# Interface changes in an antibody Fv modelled against a DUF739 domain-containing protein

Target sequence: MYQYFHKLRVRFAELEMKQGEVAKRANMAESTLTARMTGRLPWNGDEIARVAKVVDIPTDQIGTFFFEDAPKEYKKKGA

Starting Fv: VH: EVQLVESGGVLVKPGGSLKLSCAASGFSYSKYVDSWVRQTPEKRLEWVATISVFGDVTYYTDDVKGRFTVSRDNARNNLFLQMSHLRSEDTGIYYCSRRETKNRKTFWGRGTTLTVSS VL: DIQMTQSPTSLSVSVGETVTITCRISENDKDSVAWYQQKEGKSPQLLVYAADNLADGVPSRFSGSGSGTQYSLKINSLQSEDFGNYYCQHRPNGQRTFGGGTKVEIK

Predicted starting complex, target first:
Amino acid sequence: MYQYFHKLRVRFAELEMKQGEVAKRANMAESTLTARMTGRLPWNGDEIARVAKVVDIPTDQIGTFFFEDAPKEYKKKGA
Amino acid sequence: EVQLVESGGVLVKPGGSLKLSCAASGFSYSKYVDSWVRQTPEKRLEWVATISVFGDVTYYTDDVKGRFTVSRDNARNNLFLQMSHLRSEDTGIYYCSRRETKNRKTFWGRGTTLTVSS
Amino acid sequence: DIQMTQSPTSLSVSVGETVTITCRISENDKDSVAWYQQKEGKSPQLLVYAADNLADGVPSRFSGSGSGTQYSLKINSLQSEDFGNYYCQHRPNGQRTFGGGTKVEIK
């Protein structure tokens, strides 16, 4: 059951791109992208920028796609 | 029963403007990618425009960029195509098409005919 | 944008024959490849998505195949209701490019 990054998963589906194709175009190993999408390991900013460009996410919407559906431990306490 | 119904196609002179509508009914609220596709008198299918699931991104074929605008009112289940600076090569049957992102089911309307002629 | 070449432009065939239509795409992404059927006076209908998956309700005599830059739609034992136009489509990144179409008509 994958419950993180729901909007990002919908964006992949609307573009008819599987994770392997997104990873390829973002210059990432597919295993690396899987770790991000399952919430096992956090994104770094460079990875976010590359994936956002691949799937047409505007800069002002990065928070919506990469942080609203993220595991809570990625958000700092008191933020 | 799901249904897409296009409307607004008429005879228009070159340089004119027109807004096409597509009313969706019978769909459960879910995530769709909506497109406008036109069919030329020669029976070629030409993609015109696509609007993303969230409405945040629009895509256009090159020869309509700057002239056509796709938009969607999800609350009323309507898709629109605003057209300006119409040309004779814009003549055709305009279909709206809706694709579910989850299961790739695709639905088509019956089309509305636009004629651009002097 | 993406260039697509669909062949043949037309076929004249009899019921029971096997038909193959091909589509050549300038970019490689089989997950974005679809095939449509359009009968006279009707809107297009999806037959195949992601190159080789039959849409719901499509008879098993239809099949899609291909990879790389070349894709095919095959109709085994063509039936009278299969006459019409067929189009390939490539749909990456929100774009929707159609092939030029293939008219399949009764001999």

The site comprises the target's helical residues K7, V10, R11, A13, E14, L15, R25, Q61 and F65, and its loop residues E16, D56 and P58. Fv residues are marked VH or VL and numbered sequentially along each chain; unmarked residues are the target's.

All structures and binding outcomes are computational predictions, unconfirmed by measurement. Each mutant is built from and compared with the reference, the best design so far, initially the starting Fv.

## VH S52R and VL D29E

With VH S52R (CDR-H2) and VL D29E (CDR-L1), the modelled interaction gets weaker, and no reliable pose emerges. The serine only grazes R11 and E14, so arginine may crowd this spot or repel R11. Glutamate keeps the negative charge that VL D29 holds near E21.

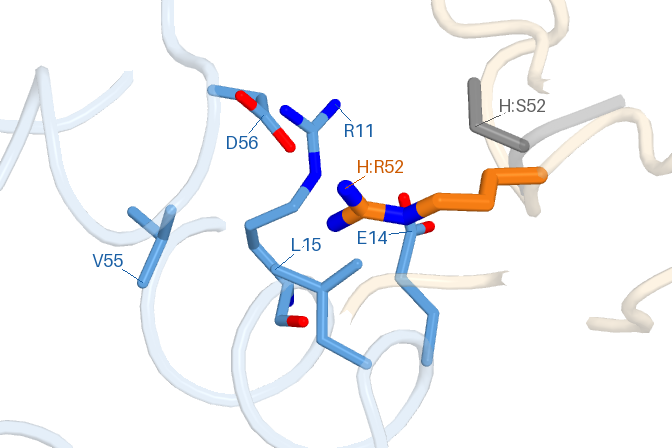
VH S52R overlaid on the reference pose near R11, E14 and L15, with the old side chain gray, the new one orange and target residues blue. Here and below, any dashes link polar atoms that lie close in one sampled model; the text counts only contacts that most of the models share.

## VH T101V and VL N93G

VH T101V (CDR-H3) with VL N93G (CDR-L3) is expected to enhance affinity. Valine rests against A13 and E14 as threonine does, but a methyl in place of the hydroxyl may better suit their nonpolar atoms. VL 93 trades marginal contact with R25 and D56 for marginal contact with L15, while VH V57 and VH Y59 gain packing against target D56. Either change could be responsible, and both enter the reference.

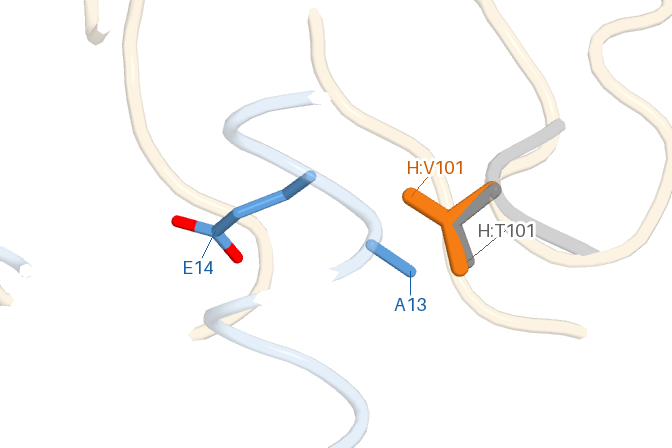
VH T101V beside A13 and E14.

## VH Y59A and VH R104K

The mutant carrying VH Y59A (CDR-H2) and VH R104K (CDR-H3) is far less likely to bind, by the model, and cannot be placed with confidence. Alanine lacks the ring and hydroxyl with which tyrosine packs and hydrogen-bonds to target D56. Lysine stays positive but may not reproduce arginine's packing and salt bridge with E16.

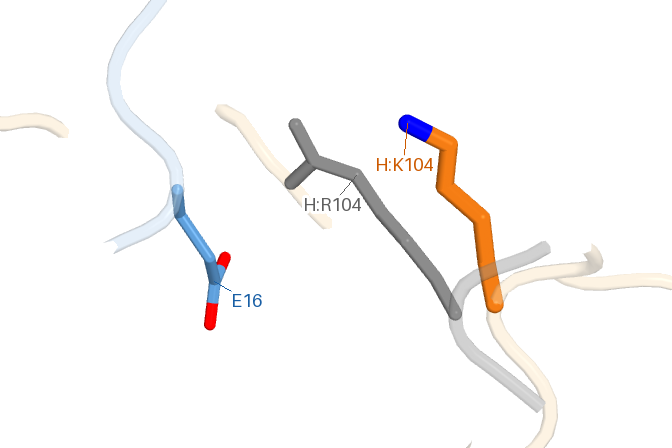
VH R104K overlaid on the reference pose near E16.

## VH S52T and VH D56N

Together, VH S52T and VH D56N in CDR-H2 are expected to reduce affinity. The Fv adopts a different pose, with threonine against E14, L15 and E16. Neutral asparagine gives up the salt bridge to R11 and instead hydrogen-bonds to target D56. These new contacts apparently do not make up for the lost charge pair.

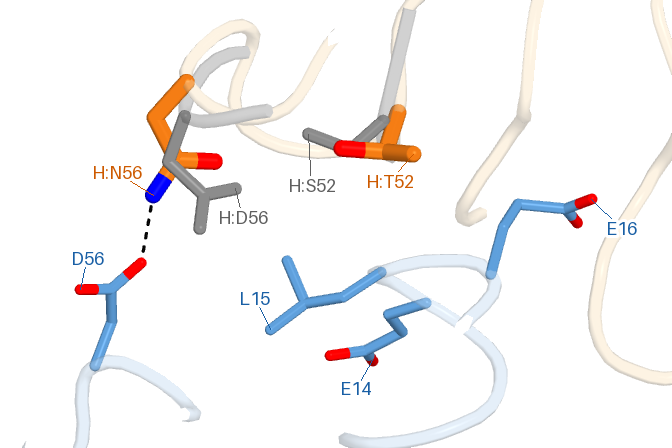
VH S52T and VH D56N near E14, L15, E16 and target D56, with the old Fv overlaid on the new pose.

## VH R99K and VH V101K

With VH R99K and VH V101K in CDR-H3, the modelled interaction gets much weaker and the pose is uncertain. VH R99 forms a salt bridge with E16 and a hydrogen bond to the E14 backbone, and lysine retains its charge. At VH 101, a long charged chain replaces compact packing on A13 and E14, plausibly the more disruptive change.

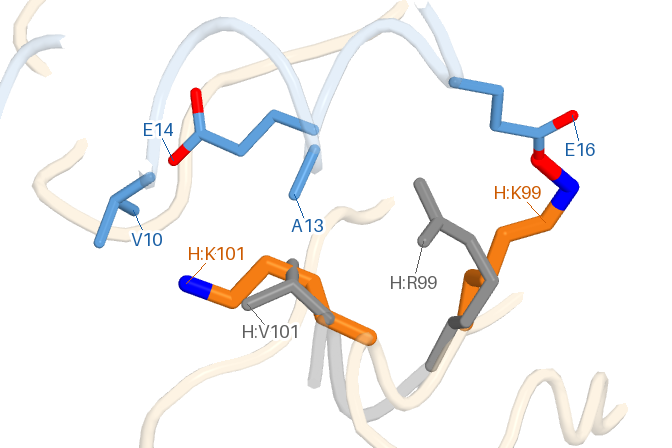
VH R99K and VH V101K with V10, A13, E14 and E16.

## VH S52Y and VH V101M

VH S52Y plus VH V101M is expected to reduce affinity sharply, and yields no dependable pose. Tyrosine adds a ring beside R11 and E14, and methionine lengthens the side chain facing A13 and E14. Either may demand more room than is available.

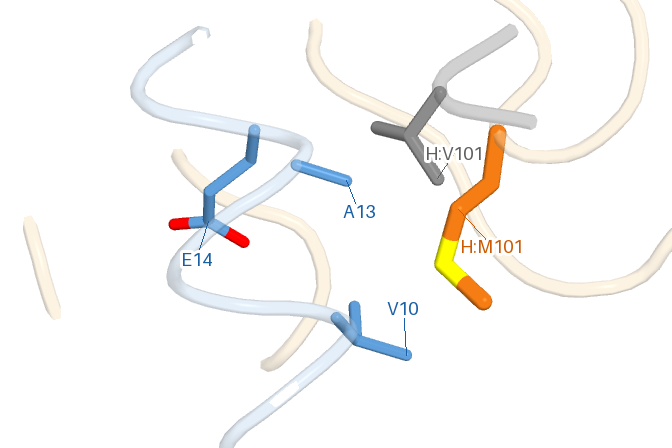
VH V101M overlaid on the reference pose near V10, A13 and E14.

## VH R104G and VL R91E

Combining VH R104G with VL R91E (CDR-L3) makes binding far less likely, by the model, and leaves the pose unresolved. Both arginines form salt bridges with E16. Glycine removes one partner and glutamate reverses the other's charge, probably making the surroundings unfavorable for E16.

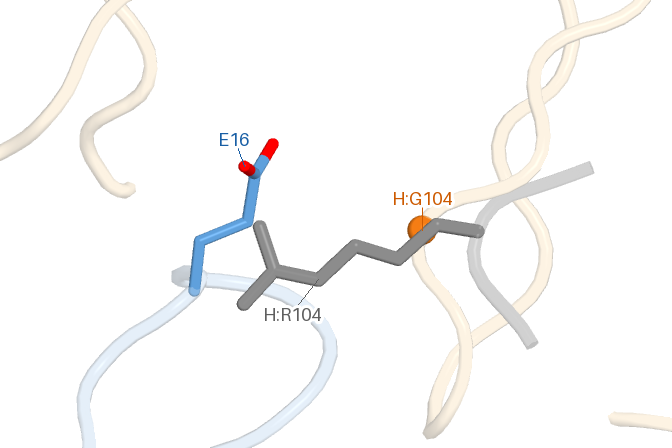
VH R104G overlaid on the reference pose near E16.

## VL S32N and VL P92H

The modelled interaction gets stronger with VL S32N (CDR-L1) and VL P92H (CDR-L3). Neither original residue touches the target consistently, whereas asparagine just reaches E16 and histidine just reaches R25. VH D56 gains packing on F65, and VH V57 loses its packing on target D56. These small shifts do not clearly explain the gain. This mutant becomes the reference.

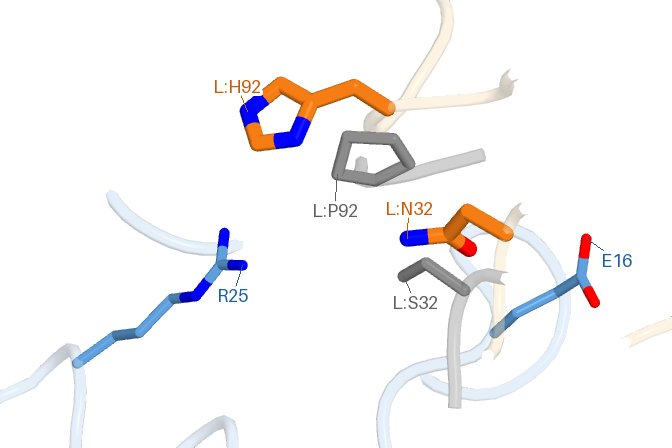
VL S32N and VL P92H with E16 and R25.

## VH S52K and VH D56H

A large reduction in affinity is expected from VH S52K with VH D56H, and no trustworthy pose is found. VH D56 pairs with R11 and lies against Q61 and F65. Histidine removes its negative charge while lysine adds a positive one nearby, which probably disfavors R11.

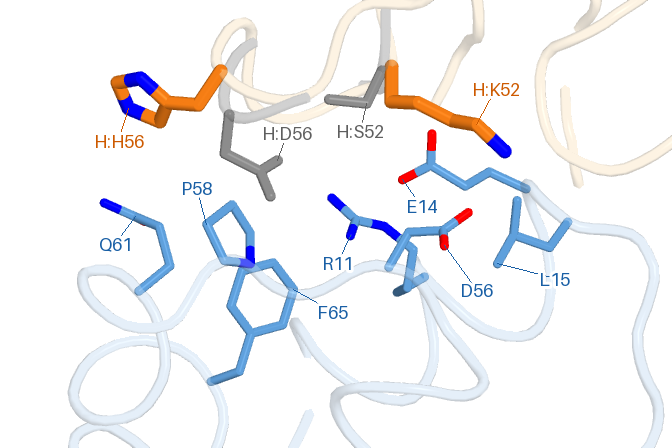
VH S52K and VH D56H overlaid on the reference pose near R11, E14, Q61 and F65.

## VH V53K and VL N32Y

With VH V53K (CDR-H2) and VL N32Y, the Fv is much less likely to bind, by the model, and has no well-defined placement. VH V53 packs against V10 and E14 and makes a backbone hydrogen bond to E14. Lysine may fit that snug, partly nonpolar surface poorly, and tyrosine may be too bulky near E16.

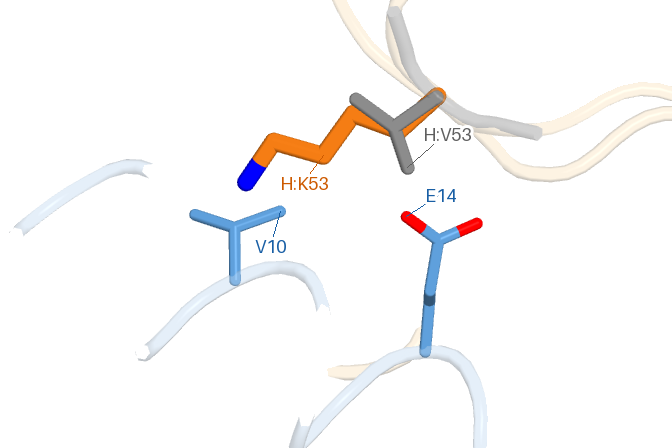
VH V53K overlaid on the reference pose near V10 and E14.

## VH S52Y and VH R104Y

Pairing VH S52Y with VH R104Y greatly weakens the modelled interaction. The ring at VH 52 contacts R11, E14 and L15, but VH F54 and VH D56 lose F65, and VH Y59 loses its packing on target D56. This suggests that the ring displaces CDR-H2. VH 104, only lightly touching E16 in this reference, makes no consistent contact as tyrosine.

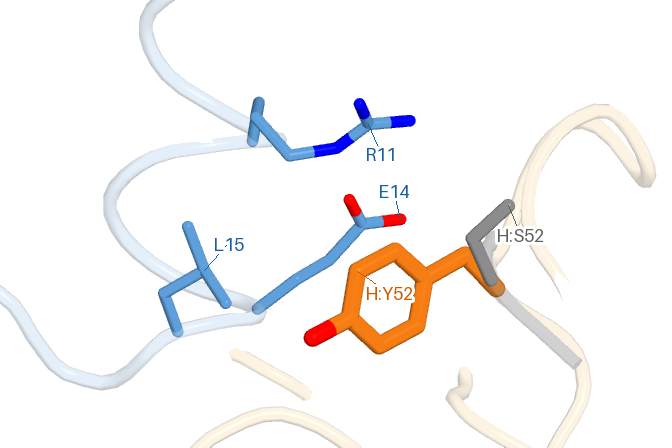
VH S52Y with R11, E14 and L15.

## VH K31E and VL R91I

VH K31E (CDR-H1) with VL R91I leaves predicted affinity essentially unchanged. VH 31 exchanges packing on V10 for a hydrogen bond to target H6. Isoleucine still rests on E16 without the salt bridge, and VL N32 now packs there too. That bridge may be dispensable, or gains and losses may cancel. The reference is retained.

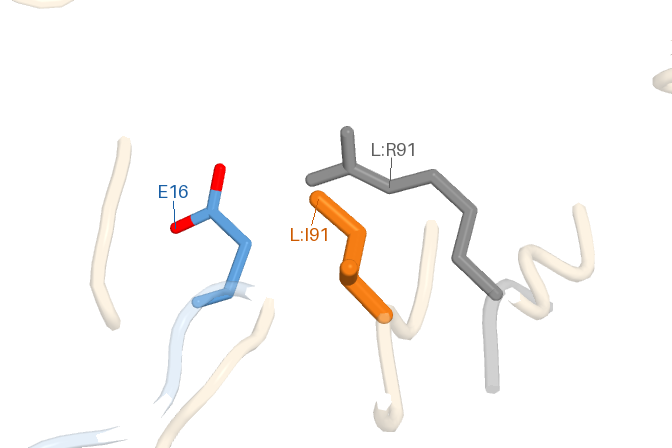
VL R91I beside E16.

## VH R99K and VL R91I

The mutant with VH R99K and VL R91I is more likely to bind, by the model, and becomes the reference. Lysine keeps the E16 salt bridge but loses arginine's packing and its hydrogen bond to the E14 backbone. Isoleucine only brushes E16. The lost contacts do not explain the gain, though less crowding of positive charge around E16 might. The result also points to VH V101K as the likelier liability in the earlier VH R99K mutant.

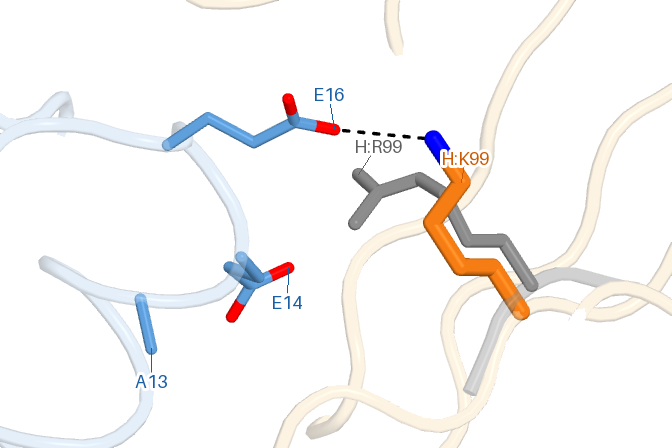
VH R99K with A13, E14 and E16.

## VH R104L and VL K30N

VH R104L together with VL K30N (CDR-L1) is expected to reduce affinity greatly, with no credible pose. Asparagine removes a positive charge near R25, which in principle eases repulsion. Leucine, however, cannot form the salt bridge to E16, a loss that may matter more once VL R91 is gone.

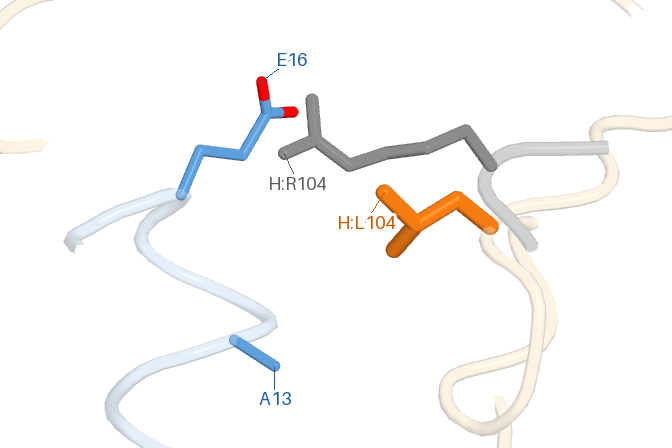
VH R104L overlaid on the reference pose near A13 and E16.

## VH S52D and VH D56S

With VH S52D and VH D56S, the modelled interaction becomes far weaker. The new aspartate takes over the R11 salt bridge but lies close to the like-charged E14. Serine hydrogen-bonds to Q61 in place of packing on Q61 and F65, and VH V57 gains contact with P58. The acid therefore seems better placed at VH 56.

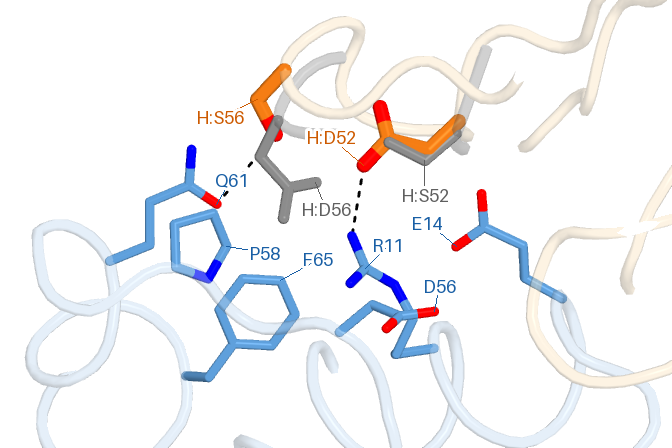
VH S52D and VH D56S with R11, E14, P58, Q61 and F65.

## Final design and target preferences

The best design carries VH R99K and T101V with VL S32N, R91I, P92H and N93G. It has a confidently modelled interface and is far more likely to bind than the starting Fv, by the model.

Final Fv: VH: EVQLVESGGVLVKPGGSLKLSCAASGFSYSKYVDSWVRQTPEKRLEWVATISVFGDVTYYTDDVKGRFTVSRDNARNNLFLQMSHLRSEDTGIYYCSRKEVKNRKTFWGRGTTLTVSS VL: DIQMTQSPTSLSVSVGETVTITCRISENDKDNVAWYQQKEGKSPQLLVYAADNLADGVPSRFSGSGSGTQYSLKINSLQSEDFGNYYCQHIHGGQRTFGGGTKVEIK

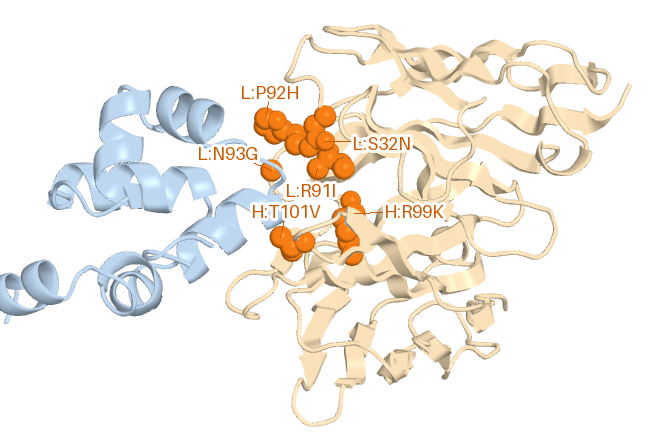
The final complex, with the target pale blue, the Fv pale orange and side chains that differ from the start as orange spheres.

The predictions favor compact nonpolar side chains at VH 33, 53 and 101 against the V10, A13 and E14 surface, with VH F54 covering K7, V10 and F65. They favor aspartate at VH 56 for R11 and tyrosine at VH 59 for target D56. E16 is best served by salt bridges from VH K99 and VH R104 and a hydrogen bond from VL N32, and needs no further positive charge at VL 91.

The changes to avoid are anything larger than serine at VH 52, long side chains at VH 53 or 101, loss of VH D56, Y59 or R104, and an acid at VL 91. Because every mutant carries two changes, these assignments to single positions remain inferences.